The surface this binder covers on its target, a DUF1367 domain-containing protein from Oxalobacteraceae, is a largely hydrophobic patch of helices and loops with polar and charged side chains among them. The binder is a 65-residue minibinder that lays two helices across it. Every structure and binding outcome here is computed, and none has been measured.

Target sequence: MKEIVLTKAAGGVLVPTDPQAAEYIAKLKTGAAVRATVKQQRNPRFHRKFFALLNLAFDAWEPAANTYKGQVVGKNFDQFRNDIVCLAGFYEMAVNLRGETRLTAKSISFANMGQAEFDDLYNATVNVILKHILTTYDRDTLDAVMDQLLGFF

Starting binder: QKVYILEVEIEMEDEEKTELYKRRFDRIFERNRYNLELALRLAHLIIDPLSEYIIGFEAKVRVLN

A model of the two together, with the target as the first chain:
Amino acid sequence: MKEIVLTKAAGGVLVPTDPQAAEYIAKLKTGAAVRATVKQQRNPRFHRKFFALLNLAFDAWEPAANTYKGQVVGKNFDQFRNDIVCLAGFYEMAVNLRGETRLTAKSISFANMGQAEFDDLYNATVNVILKHILTTYDRDTLDAVMDQLLGFF
Amino acid sequence: QKVYILEVEIEMEDEEKTELYKRRFDRIFERNRYNLELALRLAHLIIDPLSEYIIGFEAKVRVLN
Repeated sequence: MKEIVLTKAAGGVLVPTDPQAAEYIAKLKTGAAVRATVKQQRNPRFHRKFFALLNLAFDAWEPAANTYKGQVVGKNFDQFRNDIVCLAGFYEMAVNLRGETRLTAKSISFANMGQAEFDDLYNATVNVILKHILTTYDRDTLDAVMDQLLGFF
Repeated sequence: QKVYILEVEIEMEDEEKTELYKRRFDRIFERNRYNLELALRLAHLIIDPLSEYIIGFEAKVRVLN
């Protein structure tokens, strides 16, 4: 079973909320029929806002090295998300088999998150993105971009 | 400071959606007329989830000095 998140856009259409959902839909043939179970999320604004921020940063991110053993390697959104969330301070610690401390991003539940908790997560993530990815943006510019992106649909 | 005029021709599956999204793209591009990189990034992030509904899309960029 594949789970994707859709947003109701102007004109009464459901559109993919993120590029990962868009990739899934793009693989369907024109005229294909799918059976879906649809549930309305309780806090869809938090999920939508957070992932829109991550995808903005991911689109802008140009890694310094994109090769491995002589091959060009594409960007991985899931790994990018994990790294950003860890840098923002939302991680769990574990020790691997080599005795090295490893950081893994905390699992995030937007459905049970209050506004203050979301603001803390969002602001910390913005600070990481402005420091490492969107280094020419100030906060007001980022906020305006997010407003336009989220407000289009 | 340079001013960028982005003119968009978009075709959706019906005329009401075509006109609605054209107006919304026009608003985005006017608001970002001083920063082409931002305007193009926003357009990319908006077009991608709409790709299955867009029949045609063309954008032209002009620079005002």

At the start, the binder's first helix meets target Ala10, Gln148 and Phe152, while its second runs past target Leu56, Asp59, Leu149 and Phe153. Each mutant is made from the baseline, the best design so far, and compared with it.

Q: Does H44R favour or disfavour binding to the target?

A: It is predicted to favour binding. His44, on the binder's second helix, hydrogen-bonds to target Asp59, and arginine turns that into a salt bridge. A dependable positive charge probably suits the carboxylate better than a mostly neutral histidine. H44R joins the baseline.

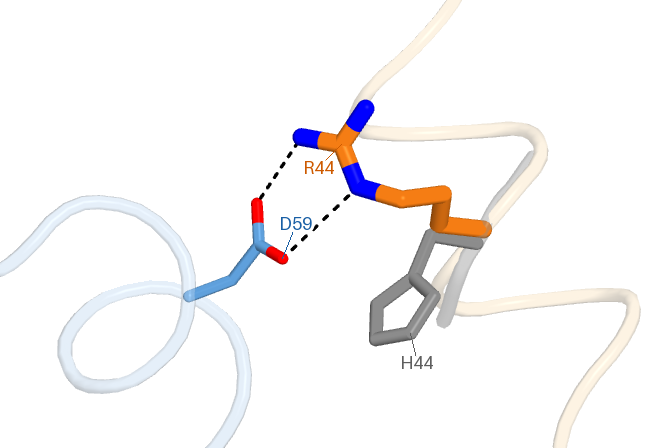
H44R beside target Asp59, with the old side chain gray, the new one orange and the target residue blue. In every panel, a dashed line is a polar contact in that particular model; a bond that most other predictions lack is treated as absent in the text.

Q: Would L45V make this binder worse at binding or better?

A: Better, in the model. Leucine and valine at this second-helix position both rest against target Asn55, Leu56, Asp59 and Leu149. The smaller side chain may fit more comfortably, but the unchanged contacts do not explain the gain. L45V is carried forward.

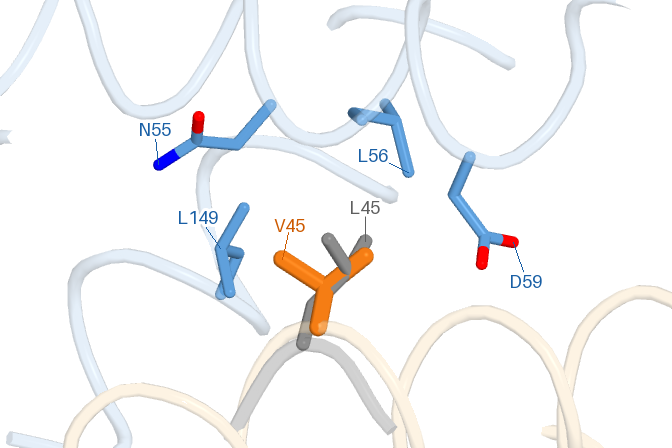
L45V among target Asn55, Leu56, Asp59 and Leu149.

Q: If I55P were made, would binding suffer?

A: No, it is expected to hold steady. Neither residue at this binder loop position keeps contact with the target. Elsewhere, binder Tyr53 gains target Pro16 and the first helix loses contacts with target Ala10 and Val13, with little net effect. The baseline stays.

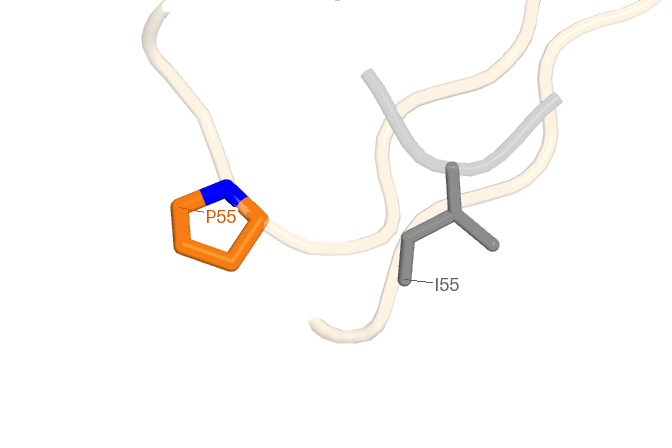
I55P, with the old binder overlaid on the new pose and no target residue near enough to draw.

Q: Up, down or flat: how does L20M+R24W+F25Y affect binding?

A: Far down, by prediction. In the baseline's first helix, Leu20 and Arg24 touch target Ala10, Arg24 and Phe25 lie against target Phe152, and Arg24 hydrogen-bonds to that residue's backbone. The mutant cannot be placed reliably on the target. Added bulk or the missing arginine may be responsible, but no substitution is isolated. None is kept.

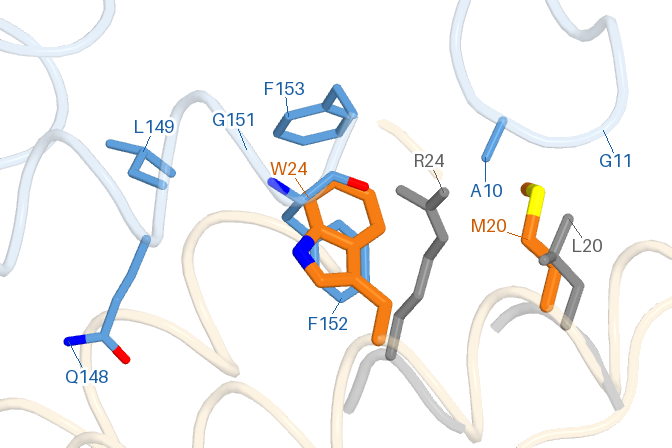
R24W and L20M laid onto the baseline pose, near target Ala10, Gln148 and Phe152.

Q: Is R31T+R44Y+P49M deleterious to binding?

A: Yes, it is predicted to be strongly deleterious. Binder Thr31 only grazes target Gln148, where arginine made firmer contact, and Tyr44 gives up the salt bridge to target Asp59. Binder Met49 trades target Val15 and Pro16 for Phe51 and Asn55, keeping Phe153. Binder Asp48 also comes close to target Asp59, so repulsion may replace attraction, though the blame cannot be divided. The baseline stands.

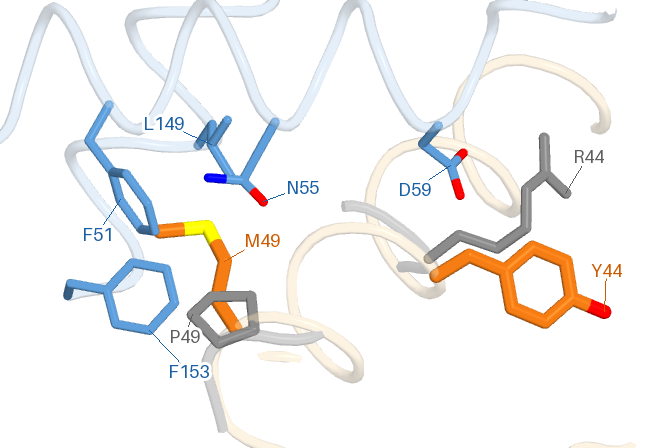
P49M and R44Y near target Phe51, Asn55, Asp59 and Phe153, with the old binder overlaid on the new pose.

Q: Does D48R favour or disfavour binding?

A: It disfavours binding in the model. Asp48, on the binder's second helix, has no lasting target contact, and arginine merely brushes target Phe58. Meanwhile, binder Leu20 and Tyr21 lose their hold on target Ala10, which plausibly costs more than that light touch returns. The mutant is set aside.

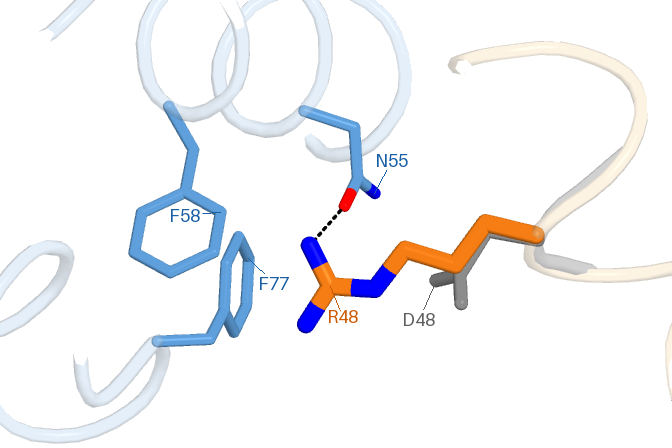
D48R near target Asn55, Phe58 and Phe77, with the old binder overlaid on the new pose.

Q: Hypothetically, would Y53E make binding worse or better?

A: Far worse, by prediction. Tyr53, late in the binder's second helix, leans on target Val13 and Leu14 and hydrogen-bonds to the Leu14 backbone. With glutamate, no dependable arrangement emerges. In this baseline's pose, a carboxylate is probably a poor replacement for a ring against nonpolar residues. The baseline is unchanged.

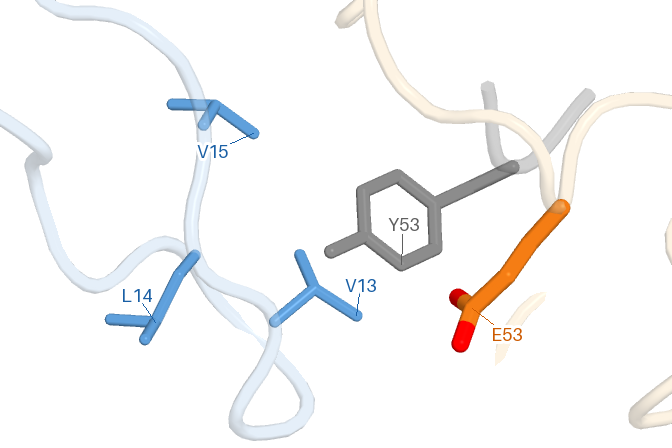
Y53E laid onto the baseline pose, beside target Val13, Leu14 and Val15.

Q: If Y21W+R41N+L50Y were made, would binding suffer?

A: Yes, predicted binding suffers badly. In the baseline, Tyr21 touches target Ala10 and Phe152, Leu50 touches target Phe153, and Arg41 forms a salt bridge with target Asp59. The mutant alters both helices at once and its placement is uncertain, so the loss cannot be traced to one position. It is dropped.

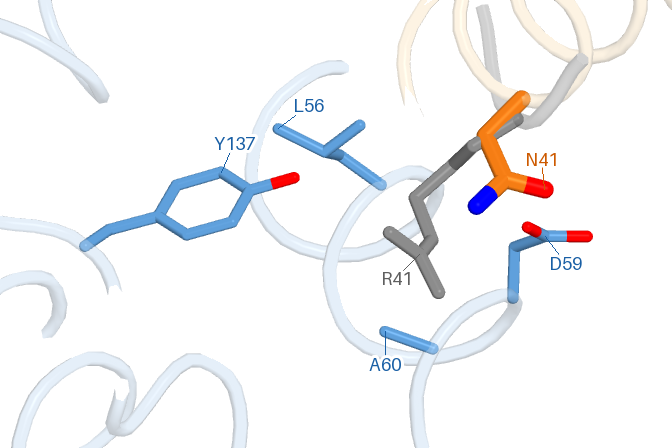
R41N laid onto the baseline pose, near target Leu56, Asp59, Ala60 and Tyr137.

Q: Does R41Y send binding up or down, or leave it flat?

A: Sharply down, in the model. Besides pairing with target Asp59, binder Arg41 lies along target Leu56 and Ala60 and hydrogen-bonds to target Tyr137. Tyrosine has neither the charge nor the flexibility, which may be why the mutant finds no convincing position. Arg41 stays.

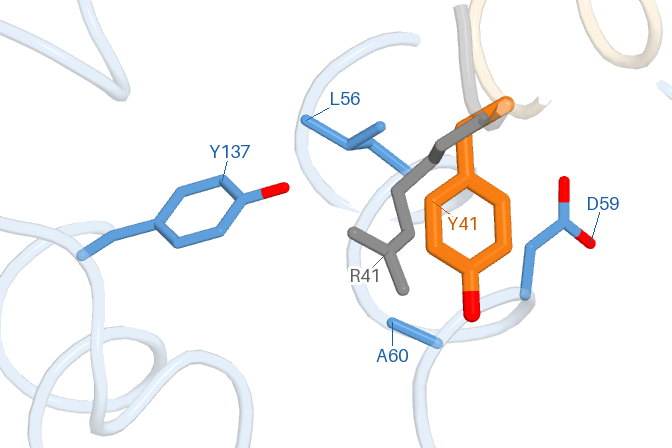
R41Y with target Leu56, Asp59, Ala60 and Tyr137.

Q: Is D48R+Y53E+I55P deleterious to binding?

A: No; it is predicted to be advantageous. The binder shifts, bringing its Leu50 onto target Phe152 and giving up contacts with target Ala10, Val13 and Leu14. Binder Arg48 only skims target Phe58, while Glu53 and Pro55 have no steady partner, so the new side chains' contacts do not explain the gain. Since none helps alone, the benefit seems to depend on the combination, perhaps through the altered pose. All three enter the baseline.

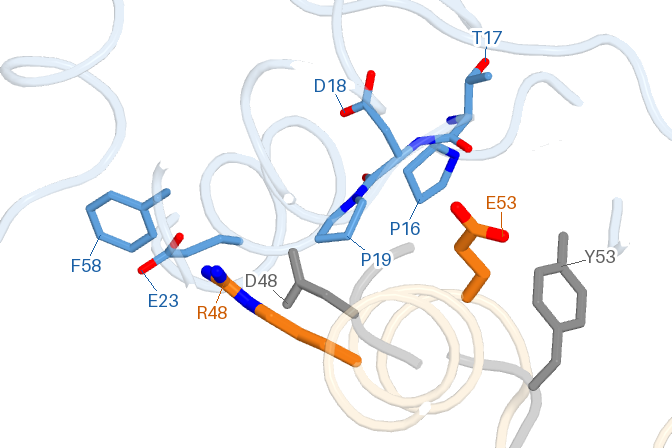
Y53E and D48R with target Pro16, Pro19 and Phe58, the old binder overlaid on the new pose.

Q: Does I28L+I47Y+E52P favour or disfavour binding?

A: It strongly disfavours computed binding. Binder Ile28, on the first helix, touches target Phe152; leucine does not, and binder Leu50 loses that ring too. Binder positions 47 and 52 have no regular target contact before or after. Proline might distort the second helix, but its effect is not isolated. The mutant is rejected.

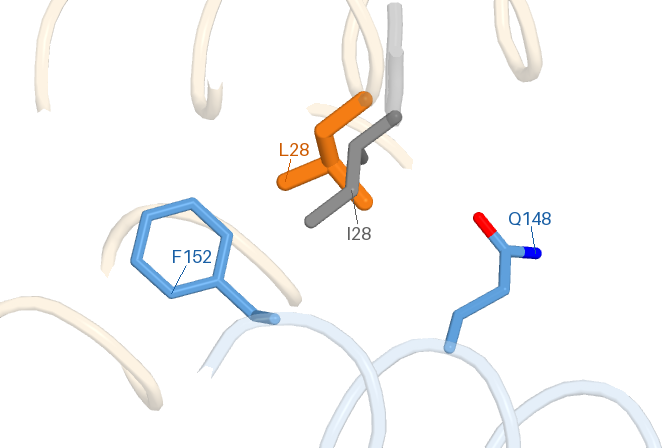
I28L beside target Gln148 and Phe152.

Q: Would L38Y make the binder worse or better?

A: Neither, by prediction. Leu38, on the binder's second helix, sits against target Val145, whereas tyrosine reaches target Tyr137 and Thr141. Binder Leu42 picks up Val145, and binder Arg41 gains a hydrogen bond to Tyr137. This looks like an even exchange, and Leu38 remains.

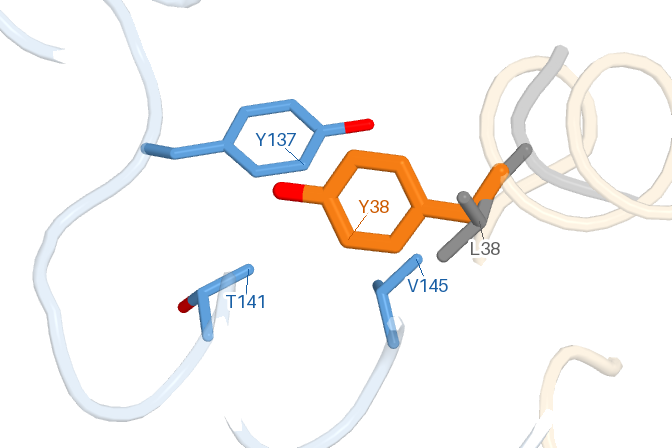
L38Y with target Tyr137, Thr141 and Val145.

Q: If N32L+I46E+E53D were made, would binding suffer?

A: Yes, it is expected to suffer greatly. In the baseline, Asn32 hydrogen-bonds to target Gln148, Ile46 nestles among target Leu149, Phe152 and Phe153, and Glu53 has no stable partner. The mutant has no trustworthy placement. Burying a charge at binder position 46 is a likely cause, although the other substitutions may contribute. None is retained.

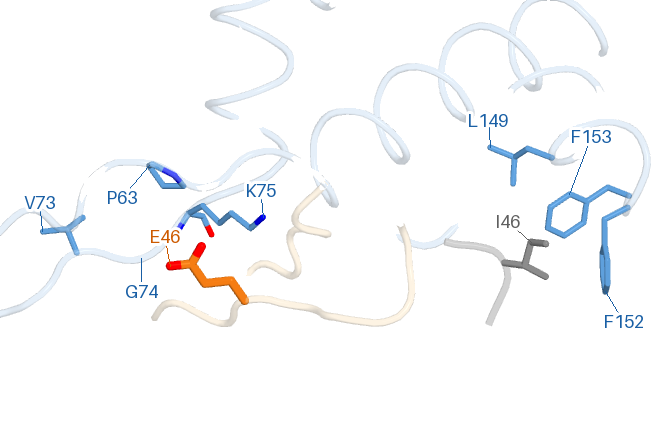
I46E laid onto the baseline pose, with target residues including Leu149, Phe152 and Phe153.

Q: Up, down or flat: what does P49M do to binding?

A: Up, in the model. Binder Pro49 scarcely reaches target Phe153, while methionine settles against target Ala52, Asn55 and Phe153. Binder Arg48 gains a hydrogen bond to target Asn55, and binder Glu53 forms a salt bridge with the target's own Arg48. A longer nonpolar side chain probably fills the space better, and losing proline may relax the helix. Its earlier poor showing comes with different companions and a different baseline. P49M is adopted.

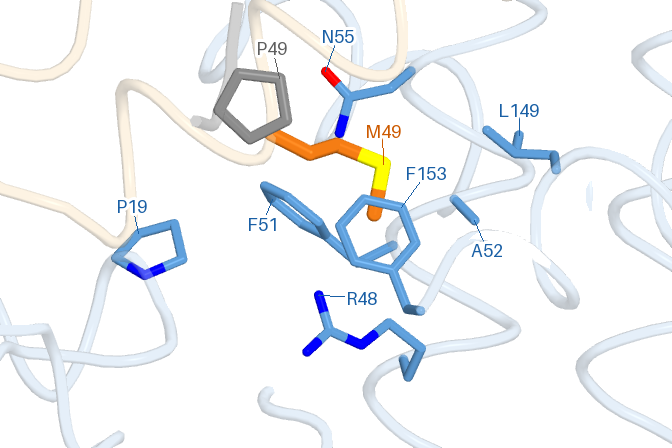
P49M among target Arg48, Ala52, Asn55 and Phe153.

Q: Is M49L deleterious to binding?

A: No, it is predicted to be neutral. Leucine keeps the contacts with target Ala52 and Phe153 but loses Asn55, suggesting that the nonpolar contacts matter most here. Met49 stays in the baseline.

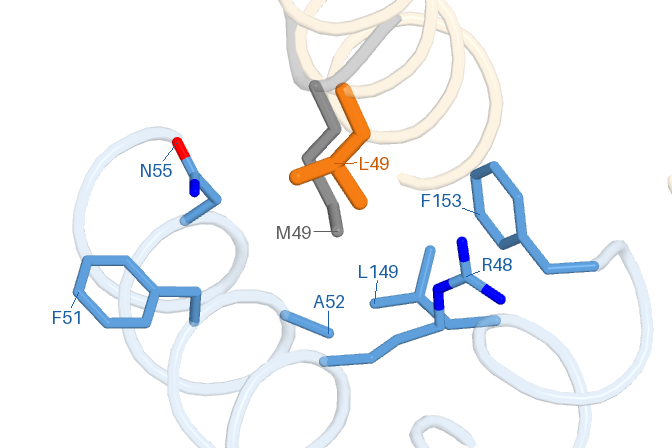
M49L with target Ala52, Asn55 and Phe153.

Q: Does P55S favour or disfavour binding?

A: It does neither in the model. Serine, like proline, makes no sustained target contact from this binder loop, so the baseline apparently does not depend on proline's rigidity. Pro55 remains.

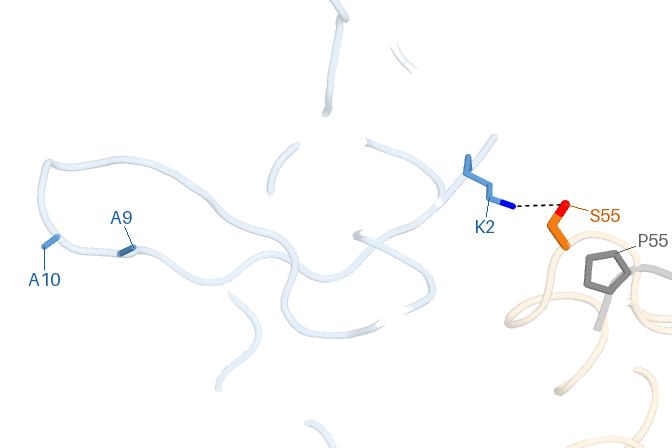
P55S with target Lys2, Ala9 and Ala10.

Q: Hypothetically, would R41H make binding worse or better?

A: Worse, by prediction. Histidine touches target Leu56 and Asp59, hydrogen-bonding to Asp59 and the Leu56 backbone, but it loses arginine's salt bridge and its contact with target Ala60. As at binder position 44, hydrogen bonding seems a weaker match for this aspartate than a full charge. Arg41 is kept.

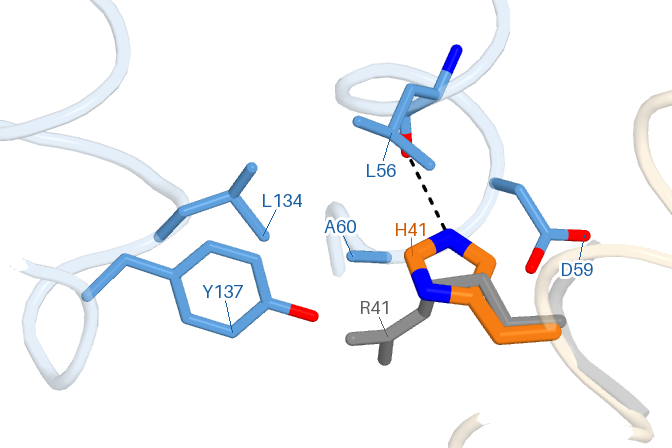
R41H near target Leu56, Asp59, Ala60 and Tyr137.

The best design overall carries H44R+L45V+D48R+P49M+Y53E+I55P. It is predicted to bind far better than the start, with a confidently modelled interface.

Final binder: QKVYILEVEIEMEDEEKTELYKRRFDRIFERNRYNLELALRLARVIIRMLSEEIPGFEAKVRVLN

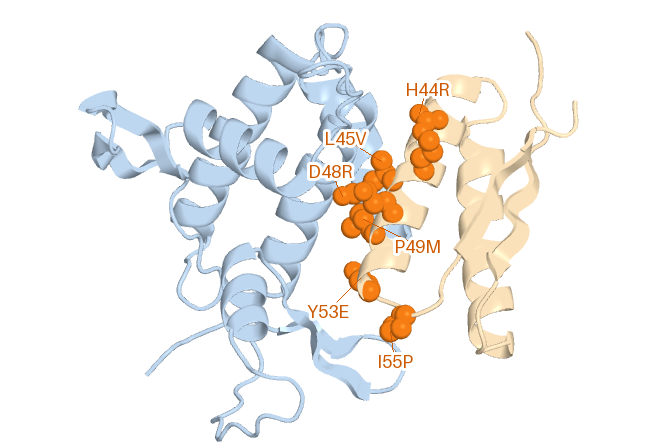
The whole final complex, with the target pale blue, the binder pale orange and side chains that differ from the start as orange spheres.

The predictions favour a binder that offers positive charge to target Asp59 and nonpolar side chains to target Leu149, Phe152 and Phe153. On the binder's second helix, that means arginines at 41 and 44, a compact valine at 45, methionine or leucine at 49, and hydrophobic Leu42, Ile46 and Leu50. On its first helix, Tyr21, Arg24 and Phe25 gather around target Phe152, while Ile28, Arg31 and Asn32 meet target Gln148, though none of these is tested alone. Binder Arg48 and Glu53 add polar links to target Asn55 and Arg48, but are favoured only when introduced in combination. Binder positions 38 and 55 tolerate the alternatives tried.

The predictions argue against removing the arginines that face target Asp59 and, less certainly, against a charge at binder position 46, proline at 52, or extra bulk where the first helix meets target Phe152.